Our target is WHY3, a single-stranded DNA-binding protein from the chloroplasts of Arabidopsis thaliana. The site is a stretch of strands and neighbouring loops, where exposed hydrophobic side chains lie among charged ones.

Here is the target sequence: QNAEVSSPRFYVGHSIYKGKAALTIEPRAPEFVALESGAFKLTKEGFLLLQFAPAAGVRQYDWSRKQVFSLSVTEIGNLVSLGPRESCEFFHDPFKGKGSDEGKVRKVLKVEPLPDGSGRFFNLSVQNKLLNVDESVYIPITKAEFAVLISAFNFVLPHLIGWSAFANSIKPEDSNRLNNASPKYGGDYEWSR

And here is the starting design, a 63-residue minibinder: MISIEELIDLIDRLMSSSNASVAQLRAAAQELIDFLSQNREDDDGYDELYAAFKKVIKKLKRR

Every structure and effect we discuss is computed, and none has been confirmed by experiment. At the outset, the binder's second helix lies across the target's strands, and its third faces target Phe95, Lys98 and Asp101. Each variant is made from the best design so far, which we call the parent sequence.

## Variant 1: Tyr50His

We begin with Tyr50His in the binder's third helix, where tyrosine rests on target Phe95 and hydrogen-bonds to Asp101. This replacement is expected to weaken the complex. Histidine keeps both contacts and reaches target Lys98, but binder Lys54 loses its salt bridge to Asp101. The smaller, more polar ring may be a poorer partner for Phe95.

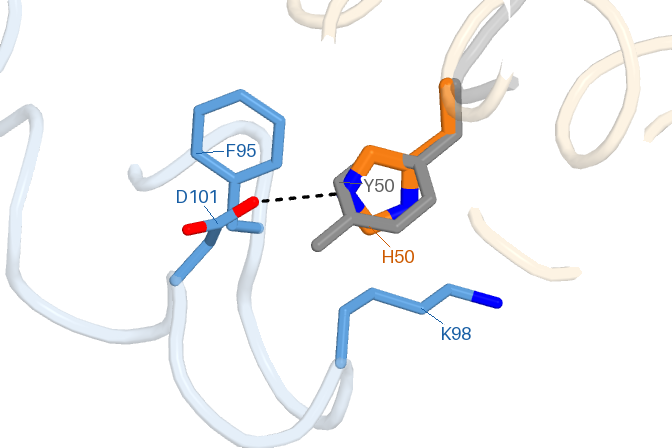
Tyr50His, with the old side chain in gray, the new in orange, and target Phe95, Lys98 and Asp101 in blue. The close-ups each come from a single predicted structure, whose polar contacts are dashed; the text follows the consensus of the predictions, so the two can differ.

## Variant 2: Arg40Lys

Arg40Lys changes a binder loop residue that only grazes target Asp93. Relative to the parent sequence, the modelled interaction is weaker. Lysine hydrogen-bonds to target His92, but binder Asp34 loses touch with target Val68 and Lys107, so losses elsewhere may outweigh the local gain.

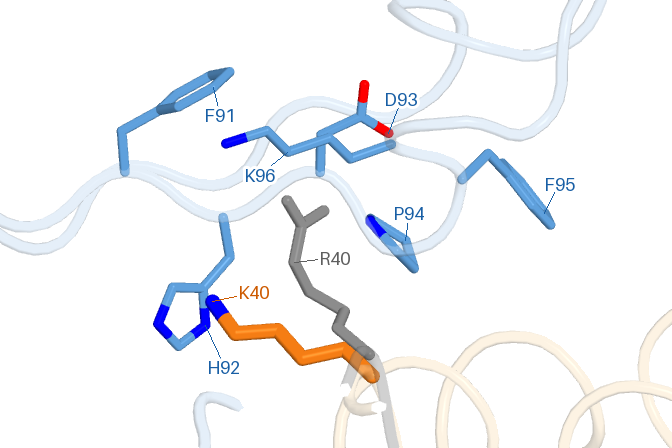
Arg40Lys beside target His92, Asp93 and Pro94.

## Variant 3: Asp34Ile

In the second helix, Asp34Ile replaces an aspartate that lies against target Val68 and pairs with Lys107. Predicted affinity drops sharply. The binder cannot be placed with confidence, so we have no new contacts to interpret. Possibly a branched hydrophobic side chain sits badly so near the lysine's charge.

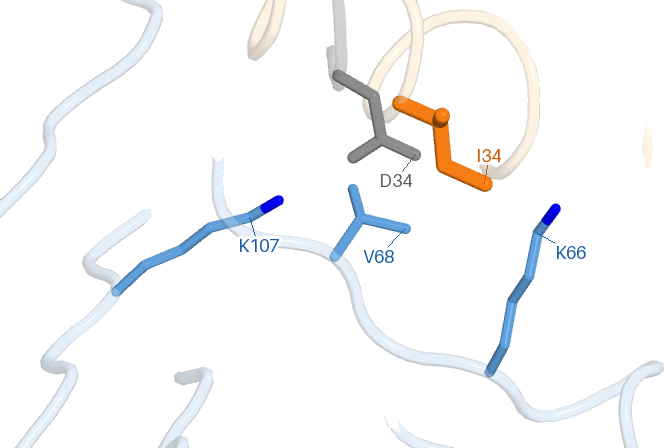
Asp34Ile with target Lys66, Val68 and Lys107.

## Variant 4: Glu5Arg, Asp42Gly and Ile57Met

Glu5Arg and Asp42Gly alter residues with no lasting target contact, while Ile57Met alters a third-helix residue that just brushes target Leu131. Together, they are predicted to help binding, and all three enter the parent sequence.

Methionine settles against target Leu130 and Leu131, while binder Arg5 and Gly42 find no stable partner. Binder Gln30 also gains contact with Leu131, and binder Ile33 with target Phe95. A longer, flexible side chain reaching the leucines is a plausible explanation, but we cannot credit any one replacement.

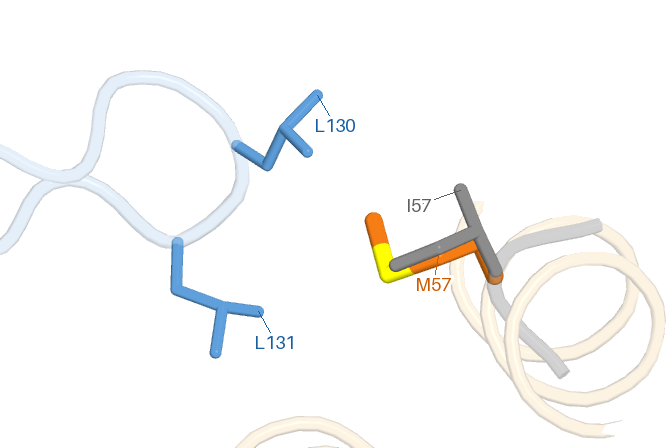
Ile57Met next to target Leu130 and Leu131.

## Variant 5: Leu36Met

Leu36Met changes a second-helix leucine that leans on target Phe95. The modelled complex appears about as stable as with the parent sequence, which we therefore keep. Methionine meets the same ring, suggesting that either hydrophobic side chain can serve.

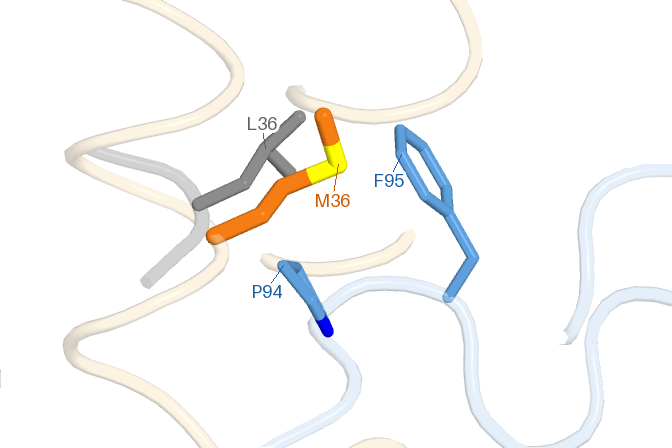
Leu36Met with target Pro94 and Phe95.

## Variant 6: Tyr46Glu

Tyr46Glu removes a third-helix ring that lies along target Lys98 and hydrogen-bonds to the backbone of Pro94. The expected result is a weaker complex. Glutamate still touches Lys98, but lacks that hydrogen bond and forms no salt bridge. It may pay the cost of drawing a negative charge away from water with little in return.

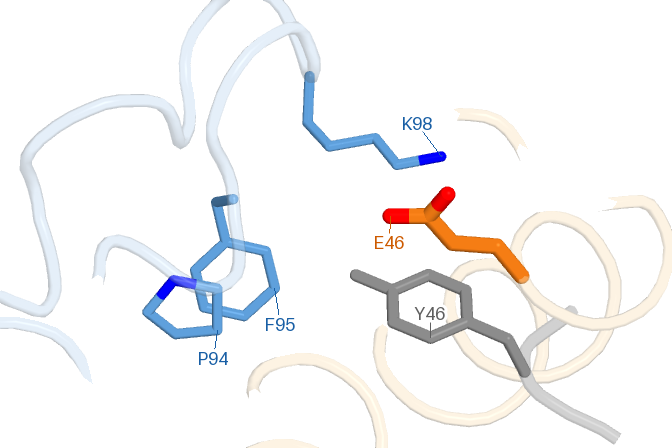
Tyr46Glu near target Pro94, Phe95 and Lys98.

## Variant 7: Gln30Thr

Gln30Thr shortens a second-helix side chain that contacts target Leu131. The computed interaction is neither clearly stronger nor weaker. Threonine hardly reaches the leucine, and binder Ser37 loses its hydrogen bond to target Lys107, so neither contact seems essential.

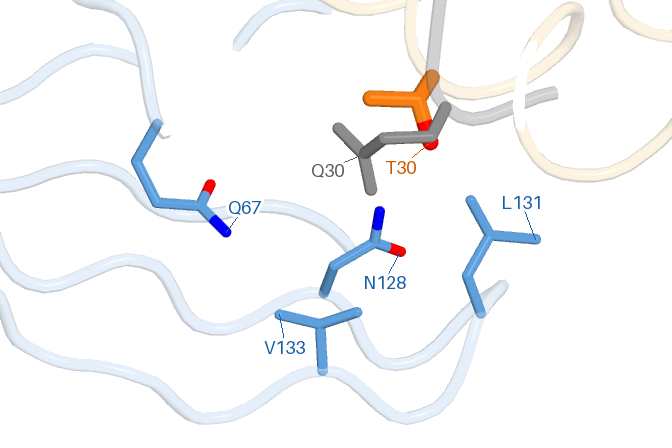
Gln30Thr among target Gln67, Asn128, Leu131 and Val133.

## Variant 8: Arg26Val

One helical turn away, Arg26Val replaces an arginine that both lies against target Leu131 and hydrogen-bonds to its backbone. Predicted affinity goes down. Valine makes only glancing contact, and its side chain cannot donate a hydrogen bond. The arginine's reach and polar tip probably both contribute.

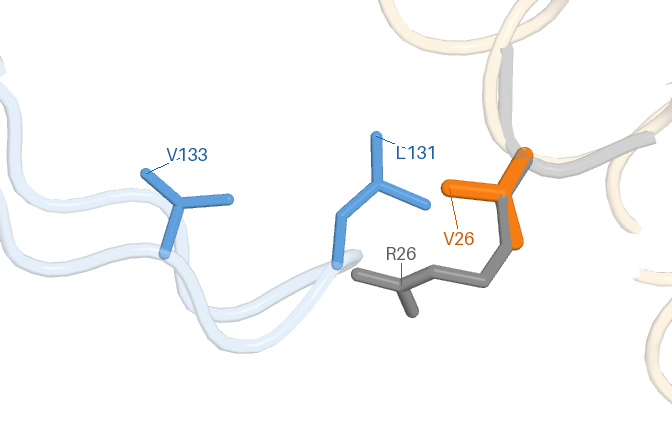
Arg26Val beside target Leu131 and Val133.

## Variant 9: Asp47Tyr, Tyr50Glu and Leu60Ile

This variant combines Asp47Tyr, Tyr50Glu and Leu60Ile. In the parent sequence, Asp47 pairs with target Lys98, Tyr50 contacts target Phe95, Lys98 and Asp101, and Leu60 skims target Leu131. The combination is predicted to hinder binding severely.

The binder shifts, and neither Tyr47 nor Glu50 keeps hold of the target. Binder Ile33 and Leu36 also part from target Val105 and Phe95, respectively. Removing a salt bridge and placing an acid near Asp101 could both hurt, though their effects are not separated here.

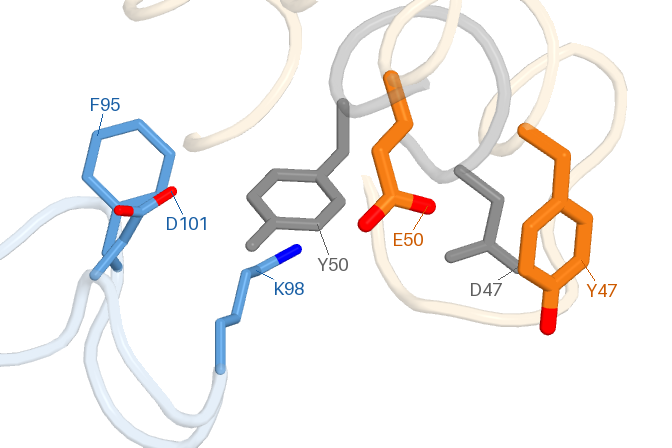
Tyr50Glu and Asp47Tyr with target Phe95, Lys98 and Asp101.

## Variant 10: Leu36Ile

With Leu36Ile we return to the binder leucine on target Phe95. The predicted complex looks about as stable as before. Isoleucine touches Phe95 and adds target Pro94, so the position seems tolerant of different hydrophobic shapes.

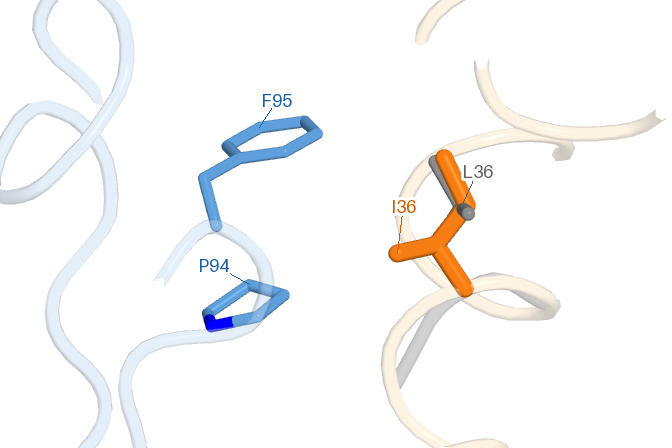
Leu36Ile next to target Pro94 and Phe95.

## Variant 11: Tyr50Trp

Tyr50Trp enlarges the ring that sits among target Phe95, Lys98 and Asp101. This is expected to leave the complex essentially unchanged in strength. Tryptophan contacts Phe95 and Lys98 and still hydrogen-bonds to Asp101. Histidine does the same yet fares worse, which suggests that hydrophobic surface matters more than that bond.

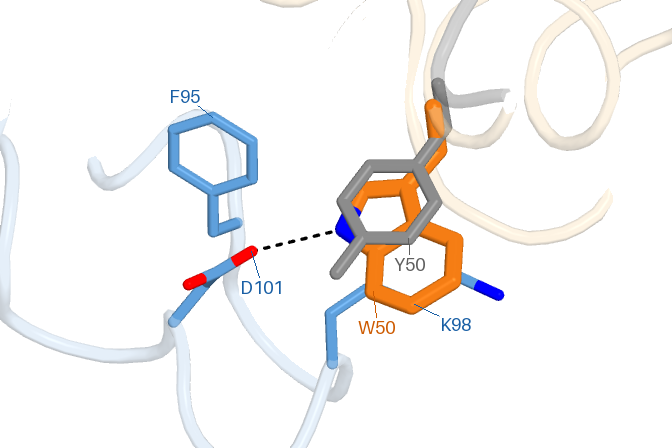
Tyr50Trp among target Phe95, Lys98 and Asp101.

## Variant 12: Asp34Val, Ser37Met and Asp44Val

Next come Asp34Val, Ser37Met and Asp44Val together. In the current parent sequence, Asp34 touches target Val68, Ser37 hydrogen-bonds to target Lys107, and Asp44 has no regular partner. The modelled interaction becomes weaker.

The binder moves, bringing Val34 onto target Phe47 and Met37 onto target His92 and Pro94, while Val44 stays free. Binder Arg26, Ala29 and Gln30 lose contacts with target Leu131. The new hydrophobic contacts may not repay that loss, but we cannot say which replacement drives the move.

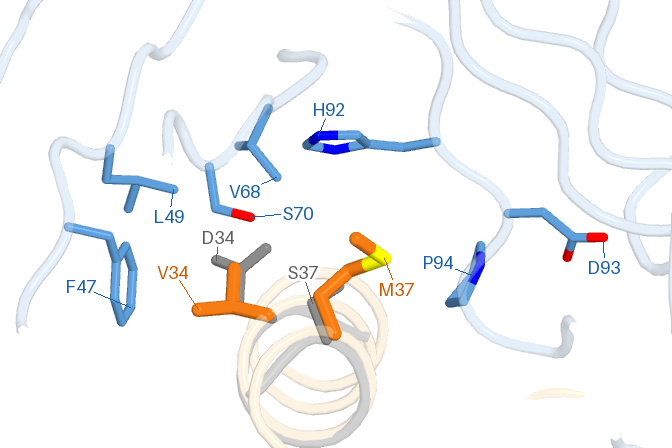
Ser37Met and Asp34Val, with the old binder overlaid on the new pose, near target Phe47, Val68, His92 and Pro94.

## Variant 13: Phe53Trp

Phe53Trp changes a third-helix ring that spans target Phe95 and Leu130. Predicted affinity stays about the same. Tryptophan keeps both partners and hydrogen-bonds to target Asp101, but binder Gln30 and Ile33 lose some packing, perhaps cancelling the gain.

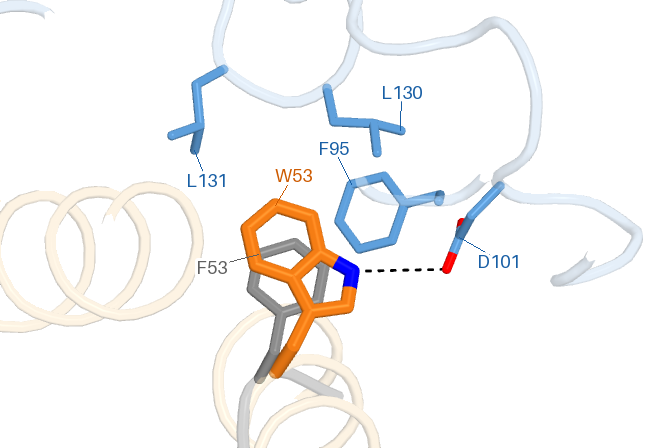
Phe53Trp with target Phe95, Asp101, Leu130 and Leu131.

## Variant 14: Asp43Glu

Asp43Glu lengthens an acidic binder loop residue that forms a salt bridge with target Lys44. The computed effect on binding is neutral. Glutamate makes the same bridge, presumably because the loop and the flexible lysine accommodate the extra length.

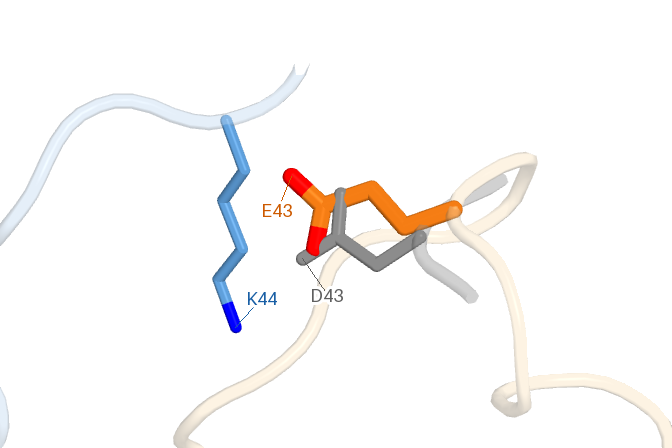
Asp43Glu beside target Lys44.

## Variant 15: Gln38Met

Gln38Met replaces a second-helix glutamine whose side chain lies on target Phe47 and Leu49 and whose backbone hydrogen-bonds to Lys44. The modelled complex appears more stable, so Met38 joins the parent sequence. Its partners are unchanged. The likely gain is in chemical match, since methionine covers this hydrophobic patch without taking a polar amide out of water.

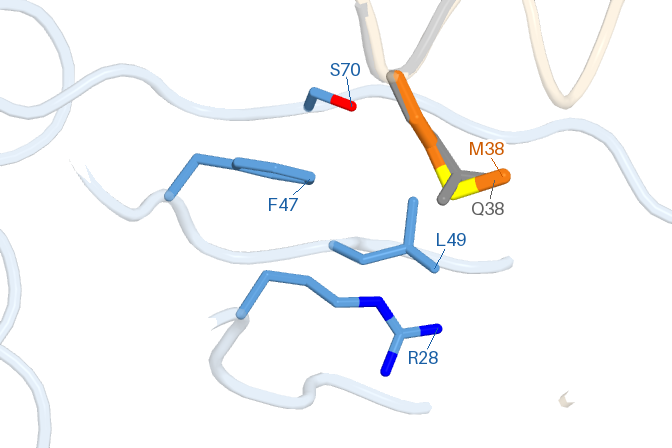
Gln38Met among target Arg28, Phe47, Leu49 and Ser70.

## Variant 16: Ser37Glu

Next door, Ser37Glu replaces a serine that hydrogen-bonds to target Lys107 and, through its backbone, to target Ser70. This is expected to strengthen the complex, and we carry it forward.

Glutamate keeps the backbone bond and extends along target Val68, Phe69, Ser70 and His92. It hydrogen-bonds to His92 and to both the backbone and side chain of Ser70, and forms a salt bridge with Lys107. These polar partners probably repay the carboxylate for the water it gives up.

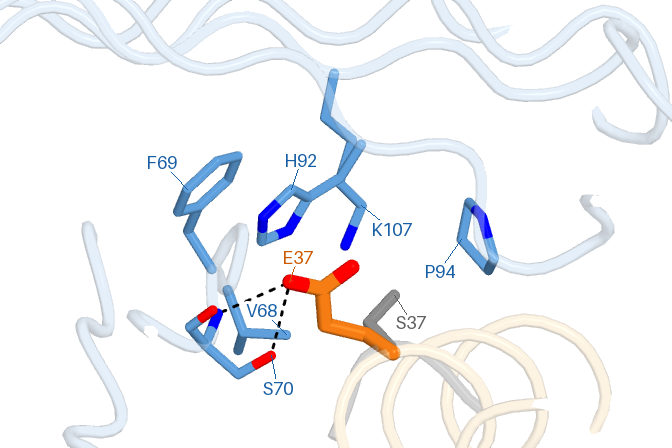
Ser37Glu with target Val68, Phe69, Ser70, His92 and Lys107.

## Variant 17: Tyr46Phe

Tyr46Phe takes the hydroxyl off a ring that, in this parent sequence, simply rests on target Lys98. The predicted interaction is about equally strong. Phenylalanine keeps that contact, so the hydroxyl seems dispensable. Elsewhere, binder Glu37 loses its salt bridge while binder Arg40 gains hydrogen bonds to target Ser70, possibly an even trade.

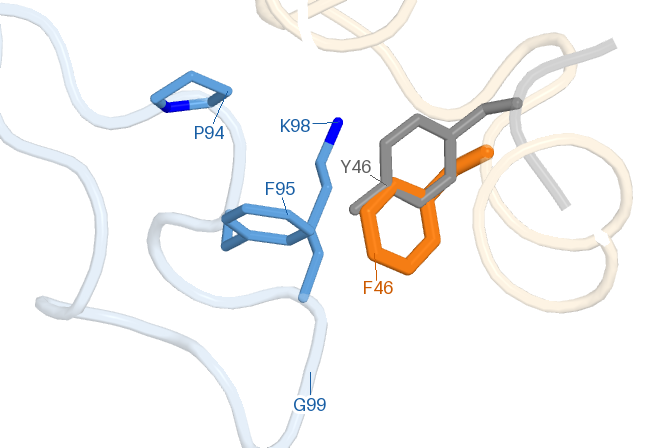
Tyr46Phe near target Pro94, Phe95 and Lys98.

## Variant 18: Tyr46Lys, Tyr50Leu and Phe53His

Tyr46Lys, Tyr50Leu and Phe53His replace third-helix rings that together cover target Phe95, Lys98, Asp101 and Leu130. Predicted affinity holds roughly level.

Binder Lys46 still touches Lys98, Leu50 meets Phe95 and Lys98, and His53 retains Phe95. Their contacts with Asp101 and Leu130 are gone, while binder Ile33 and Leu36 pick up target Pro94. Leucine fits the idea that position 50 mainly needs hydrophobic surface, although the contacts do not fully explain why so much change is tolerated.

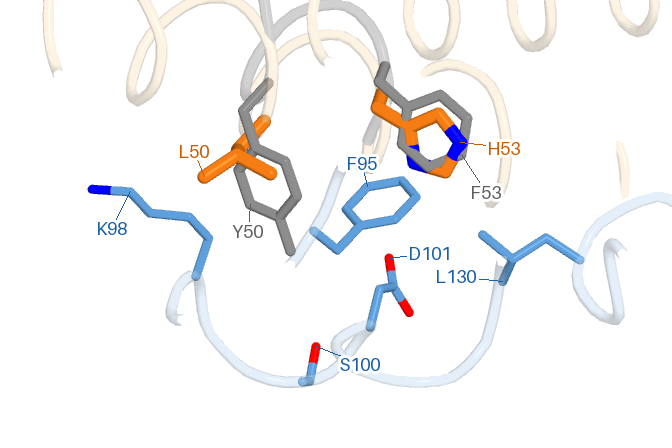
Tyr50Leu and Phe53His with target Phe95, Lys98, Asp101 and Leu130.

## Variant 19: Arg5His

Arg5His changes a first-helix residue with no persistent target contact. The computed complex appears about as stable as with the parent sequence. Histidine finds no lasting partner either, consistent with a position outside the interface.

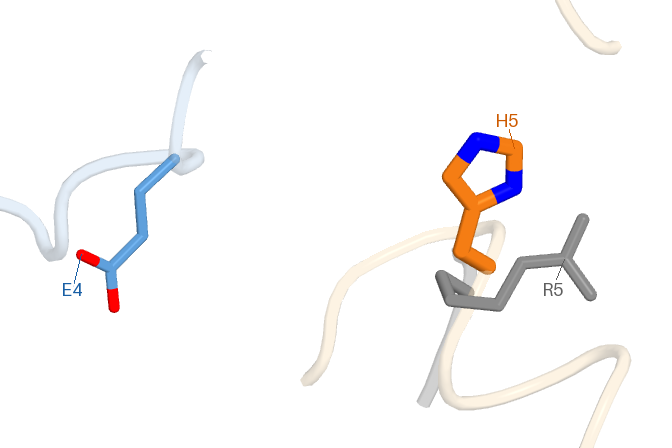
Arg5His with target Glu4.

## The resulting design

The best design overall is variant 16, which carries Glu5Arg, Ser37Glu, Gln38Met, Asp42Gly and Ile57Met. It is predicted to bind far better than the starting design, and its interface is modelled with confidence.

Here is its sequence: MISIRELIDLIDRLMSSSNASVAQLRAAAQELIDFLEMNREGDDGYDELYAAFKKVMKKLKRR

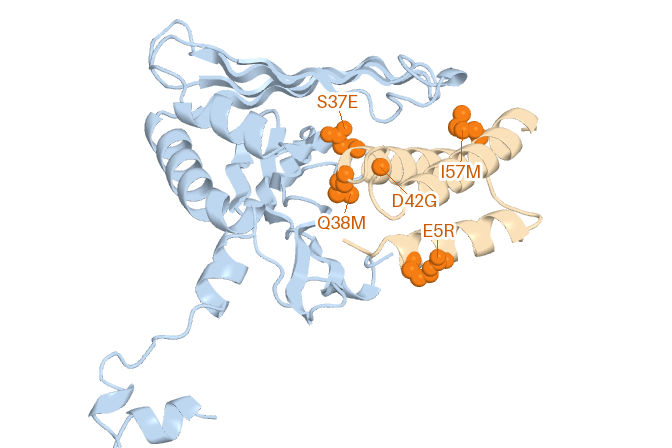
The whole final complex, with the target in pale blue, the binder in pale orange, and side chains that differ from the start as orange spheres.

So what does WHY3 want from a binder? Along the target's strands, the predictions favor glutamate at binder position 37, facing Ser70, His92 and Lys107, and methionine at 38, covering Phe47 and Leu49. Each has the support of a single replacement.

Around target Phe95, they favor hydrophobic side chains at binder positions 33, 36 and 50 and a ring at 53, with some freedom of shape at the last three. At target Leu130 and Leu131, they favor keeping binder Arg26 and perhaps adding Met57, which is tested only in combination. At the rim, acids at binder positions 43 and 47 pair with target Lys44 and Lys98.

The predictions argue against valine at binder position 26, lysine at 40, glutamate at 46, histidine and probably glutamate at 50, and branched hydrophobic residues in place of Asp34. Extra contacts alone often bring no predicted gain. What the predictions favor is a side chain that matches the chemistry of its patch while the rest of the binder stays in place.